# Reshaping a nanobody against a carboxyltransferase domain protein

The starting design was a 119-residue nanobody set against a carboxyltransferase domain-containing protein from Gammaproteobacteria. All structures here were computed rather than measured, as was every verdict on whether a change helped, hurt or preserved binding.

Target sequence: MHINVKDAGEQAVILYLDDVPTEQSIGQLKVLVEIIQEALDDDLIDTIPSYQSVLVQFNPLTTDHQRVSHRIQSALAQRRYNPPVHTRSQIVRLPVYYDVSVGPDLERIARHHQCEIEQVIERHCMNIYHIYAIGFAPGFAYLGHVDDAIAMPRLEHPRAQVPAGSVAIADHQTAVYPKASPGGWNLIGRCPSPLFQPQQAHSLPFSVGDRIQFMPISQQEFLDLGGSLDDV

Starting nanobody: QVQLQESGGGLVQPGGSLRLSCAASGFTLKDYLTSWVRQAPGEGREWVSSIFSKSGSTYYADSVKGRFTIARDNVKNTLYLLMDSLKSDDTAVYYCARYSFSRNGRSSWGQGTQVTVSS

Numbering runs sequentially along each chain, not by an antibody scheme. In the nanobody's CDR2 loop, Phe52 rested on a hydrophobic target patch of Val92, Leu94, Leu195 and Pro205, while Ser55, Ser57 and Tyr59 hydrogen-bonded to target backbone. CDR3 lay across the target's Arg93, Met215 and a helix bearing Glu221, Asp224 and Leu225. The nanobody's Leu33, Trp47 and Trp109 also leaned on that helix, and its Arg45 formed a salt bridge with Asp224.

Each step changed the nanobody in the current lead, the best design up to that point.

## Step 1: Ser107→Thr

Ser107 in CDR3 lay against the target's Glu221 and hydrogen-bonded to it through its own backbone. Threonine came out behind in the prediction and was dropped. The variant could not be placed reliably, so crowding by the added methyl group is only a guess.

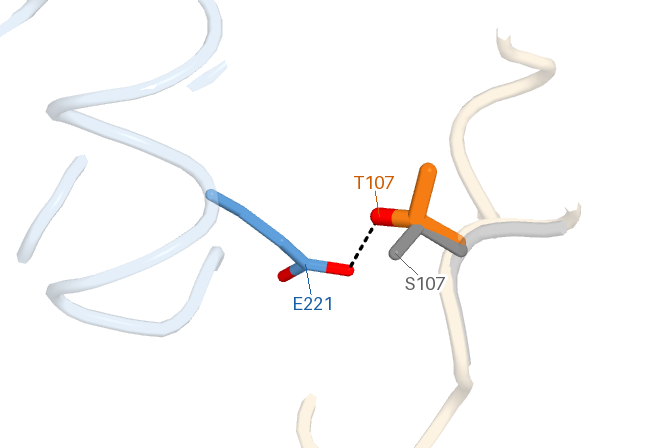
Ser107→Thr beside Glu221, with the old side chain gray, the new one orange and the target's residues blue. Throughout, dashed lines are the polar contacts of just the one model drawn; the text counts only contacts that most of the models share.

## Step 2: Tyr99→Phe

Tyr99 in CDR3 touched Glu221 and Leu225 on the target helix. With phenylalanine, the nanobody was far more likely to bind, by the model, and became the current lead.

Phe99 kept those contacts and added the target's Asp224. The nanobody's Ser100 gained backbone and side-chain hydrogen bonds to Glu221, replacing the bond from Ser107. Removing the hydroxyl probably let the ring and its loop settle better against the helix.

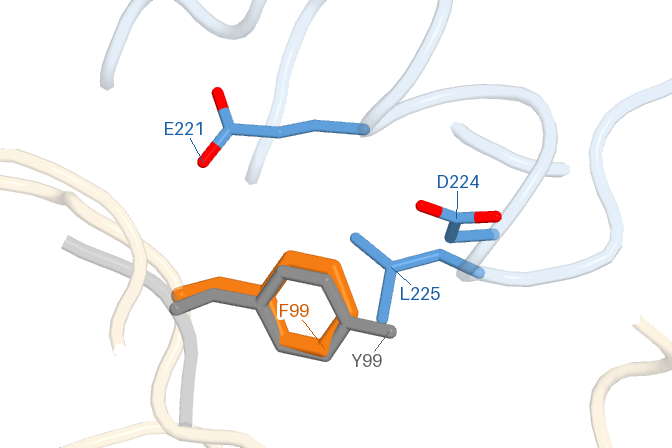
Tyr99→Phe with the target's Glu221, Asp224 and Leu225.

## Step 3: Tyr59→Trp

Tyr59 touched the target's Leu195 and hydrogen-bonded to the backbone of Ser203. Tryptophan came out about level in the prediction and was not kept. It spread over the target's Leu195, Ser203, Leu204 and Pro205, but the hydrogen bond vanished and the nanobody's Lys54 came near the target's similarly charged Arg93. Gains and losses may have cancelled.

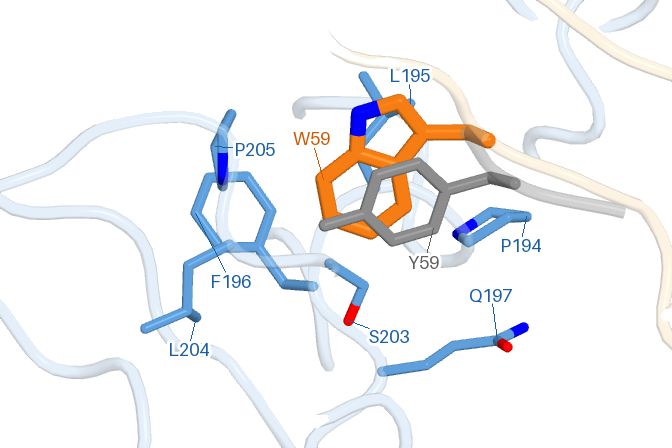
Tyr59→Trp with the target's Leu195, Ser203, Leu204 and Pro205.

## Step 4: Phe52→Asn

Phe52 sat on the target's Leu94, Leu195 and Pro205. By the model, asparagine left the nanobody far less likely to bind, and the current lead stood. Asn52 found no lasting partner, the nanobody shifted, and its Leu33 and Tyr59 lost hydrophobic contacts. The ring apparently anchored this region as a small polar group could not.

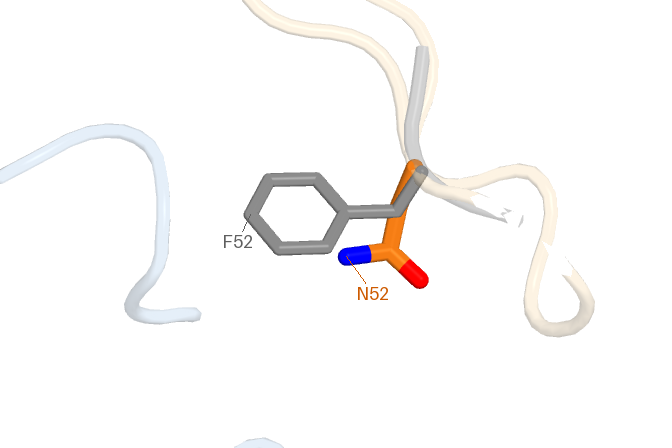
Phe52→Asn, with the old binder laid onto the new pose and no target residue near enough to draw.

## Step 5: Ser57→Gly

In the current lead, Ser57 only grazed the target's His202, Leu204 and Pro205. The glycine variant was about as likely to bind, by the model, and serine stayed. Gly57 made no stable contact, while the nanobody's Phe52 picked up the target's Val92. The serine side chain seemed to contribute little.

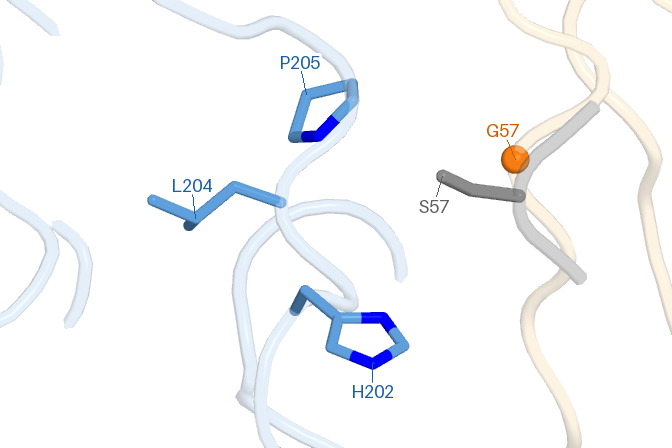
Ser57→Gly near the target's His202, Leu204 and Pro205.

## Step 6: Ser57→Asp

The same serine, at the edge of that target loop, next became aspartate. This variant fell far behind in the prediction and was discarded, with no dependable placement to inspect. Since glycine was tolerated, the cost probably came from adding charge or bulk beside the target's nonpolar Leu204 and Pro205.

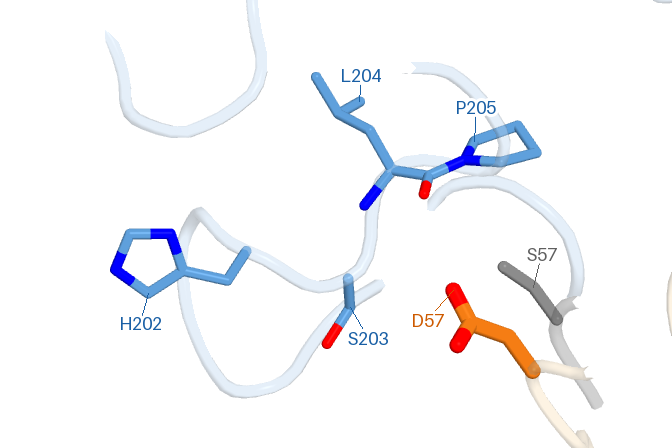
Ser57→Asp with the target's His202, Ser203, Leu204 and Pro205.

## Step 7: Phe99→Tyr/Phe101→Ala/Ser107→Asp

In CDR3, Phe99 lay on the target helix, Phe101 on the target's Arg93 and Met215, and Ser107 on its Glu221. The combination came out far behind in the prediction and was set aside. Its position on the target was uncertain. Restoring tyrosine undid an earlier gain, and Asp107 may have repelled Glu221, but the effects could not be separated.

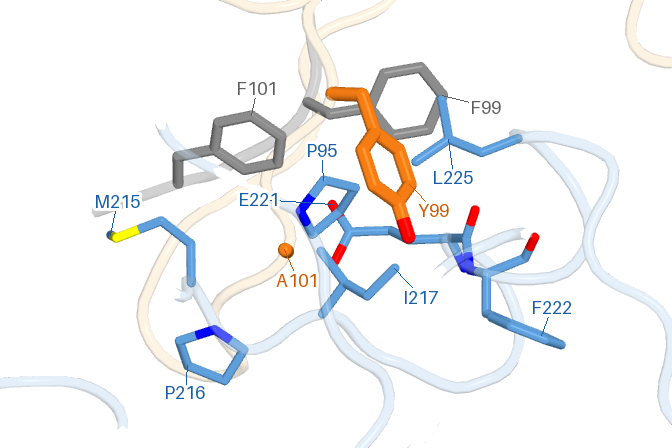
Phe99→Tyr/Phe101→Ala laid onto the earlier design's pose, with the target's Met215, Glu221 and Leu225.

## Step 8: Ser35→Val

Ser35 in CDR1 brushed the target's Leu225. Valine made the nanobody far less likely to bind, by the model, and was rejected. It too only brushed Leu225, but the nanobody's Leu33 lost the target's Pro95, and Ser100 lost its hydrogen bonds to the target's Glu221. The branched side chain may have displaced its neighbours.

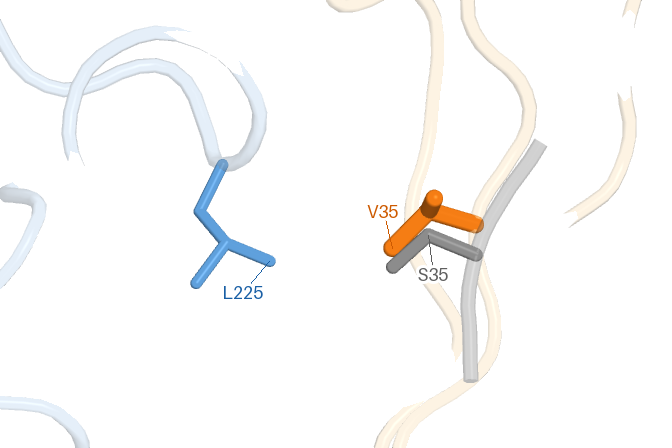
Ser35→Val beside the target's Leu225.

## Step 9: Thr58→Pro/Tyr59→Val/Phe101→Gly

Thr58 had no lasting target contact, Tyr59 met the target's Leu195 and Ser203, and Phe101 covered its Arg93 and Met215. Together the changes came out ahead in the prediction, and all three joined Phe99 in the current lead.

Pro58 stayed out of contact, Val59 still touched Leu195, and Gly101 only skimmed the target's Met215 and Pro216. Meanwhile the nanobody's Leu33 reached Met215 and its Trp47 reached Leu195. Shedding two large rings may have allowed a closer fit, though no single change can take the credit.

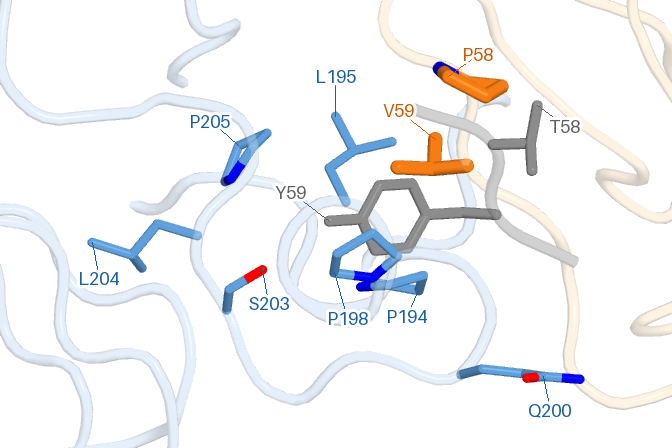
Thr58→Pro/Tyr59→Val near the target's Pro194, Leu195 and Ser203.

## Step 10: Val59→Met/Gly101→Leu/Ser102→Ile

Val59 touched the target's Leu195, Gly101 skimmed its Met215 and Pro216, and Ser102 shared a backbone-to-backbone hydrogen bond with Pro216. The prediction put this variant far behind, leaving the current lead in place.

Met59 reached more of the target and Leu101 lay on Met215. However, Ile102 lacked the backbone bond, and the nanobody's Leu33 and Arg103 lost the target's Met215 and Ile121, respectively. The added bulk plausibly pushed CDR3 out of position.

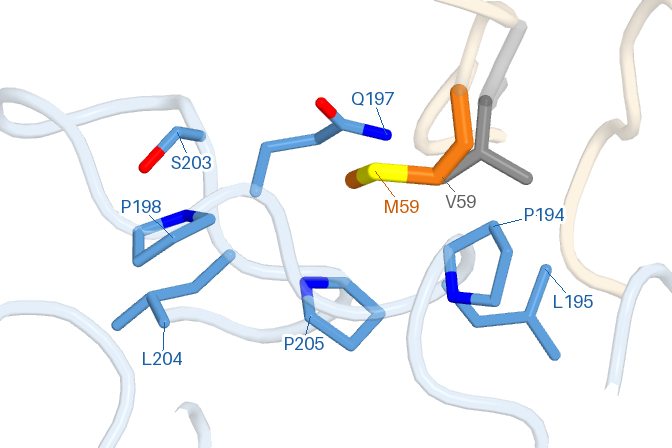
Val59→Met with the target's Leu195, Gln197, Leu204 and Pro205.

## Step 11: Pro58→Thr/Gly101→Ser/Gly105→Val

Pro58 had no regular target partner, while Gly101 lightly touched the target's Met215 and Pro216, and Gly105 its Ser218 and Glu221. The result was far less likely to bind, by the model, and was dropped. No trustworthy arrangement emerged to explain why, although the glycines may have permitted a loop shape that other residues resist.

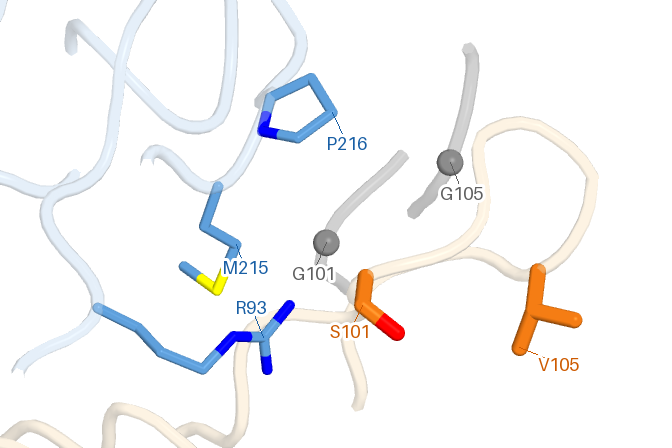
Gly101→Ser/Gly105→Val laid onto the earlier design's pose, with the target's Arg93, Met215 and Pro216.

## Step 12: Val59→Tyr/Phe99→Tyr/Gly101→Tyr

Val59 faced the target's Leu195, Phe99 its helix, and Gly101 the edge of its Met215. The three tyrosines came out far behind in the prediction, and none was kept.

Tyr59 hydrogen-bonded to the Leu195 backbone and Tyr101 covered the target's Arg93 and Met215, but Tyr99 lost the target's Asp224. The contacts that the nanobody's Leu33 and Trp47 had gained in step 9 also disappeared, suggesting that the larger side chains undid that fit.

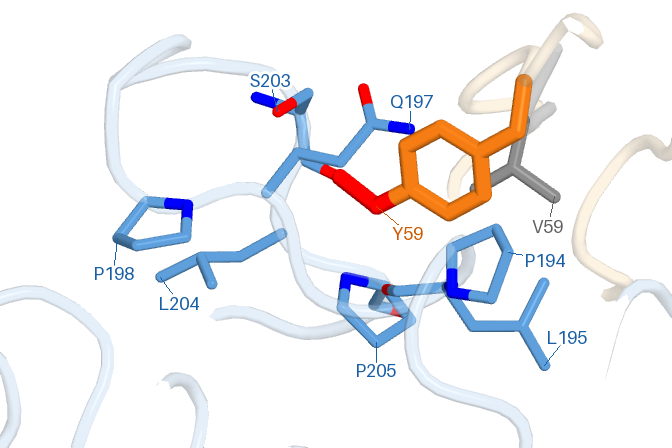
Val59→Tyr with the target's Leu195 and Gln197.

## Step 13: Val59→Asn/Arg103→Phe/Ser107→Lys

Val59, Arg103 and Ser107 rested on the target's Leu195, Ile121 and Glu221, respectively. By the model, the variant was far less likely to bind, so it went no further. Lysine near a glutamate might look attractive, but the complex was too uncertain to show a salt bridge or explain the loss.

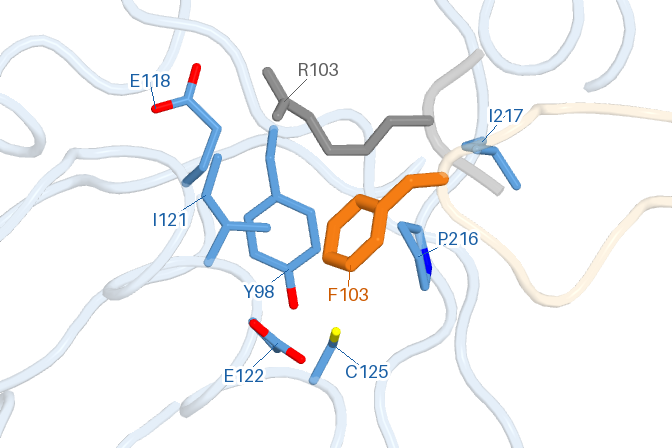
Arg103→Phe with the target's Glu118, Ile121 and Pro216.

## Step 14: Phe52→Tyr/Ser53→Arg/Phe99→Tyr

Phe52 occupied the target's hydrophobic patch, Ser53 grazed its Ile91 and Arg93, and Phe99 lay on its helix. This set came out far behind in the prediction and was not adopted.

Tyr52 hydrogen-bonded to the target's Leu195 backbone but lost Leu94, Arg53 found no stable partner, and Tyr99 again lost the target's Asp224. The hydroxyl at 99 probably contributed, given step 2, while the other changes were never tested alone.

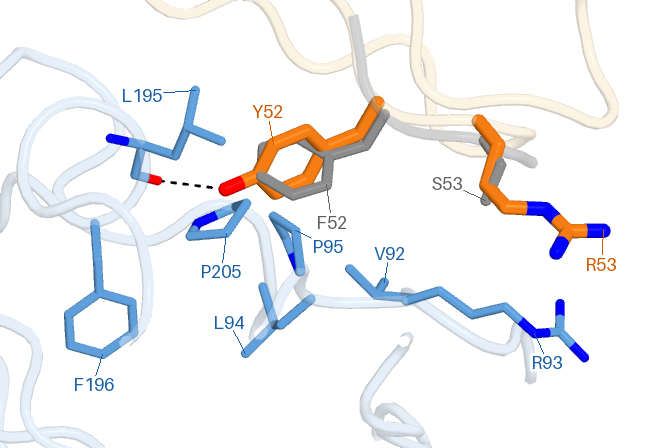
Phe52→Tyr/Ser53→Arg with the target's Arg93, Leu94, Leu195 and Pro205.

## What this target wants from a binder

The best design came from step 9 and carried Thr58→Pro/Tyr59→Val/Tyr99→Phe/Phe101→Gly. It was far more likely to bind than the start, by the model, though its interface was predicted with only moderate confidence.

Final nanobody: QVQLQESGGGLVQPGGSLRLSCAASGFTLKDYLTSWVRQAPGEGREWVSSIFSKSGSPVYADSVKGRFTIARDNVKNTLYLLMDSLKSDDTAVYYCARFSGSRNGRSSWGQGTQVTVSS

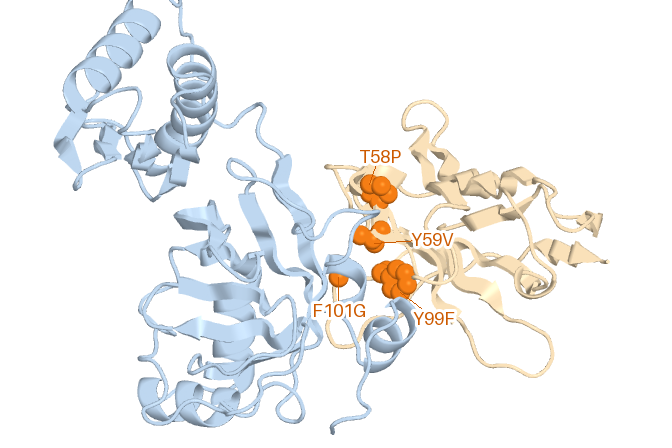
The final complex, with the target pale blue, the binder pale orange and side chains that differ from the start as orange spheres.

The predictions favored two nonpolar rings on the nanobody: Phe52 on the target's Leu94, Leu195 and Pro205, and Phe99 on its Glu221, Asp224 and Leu225. Around them, the nanobody's Leu33 and Trp47 supplied hydrophobic contact. Its Arg45, Ser100 and Ser102 made polar links to the target's Asp224, Glu221 and Pro216, respectively.

Elsewhere on the nanobody, the predictions favored compact residues: Pro58, Val59 and Gly101 as a set, serine at 35 and 107, and serine or glycine at 57. They argued against asparagine at 52, tyrosine at 99, aspartate at 57, valine at 35 and threonine at 107. Combinations that restored bulk at 59 and 101 also fell behind, gaining contacts locally while losing others across the interface.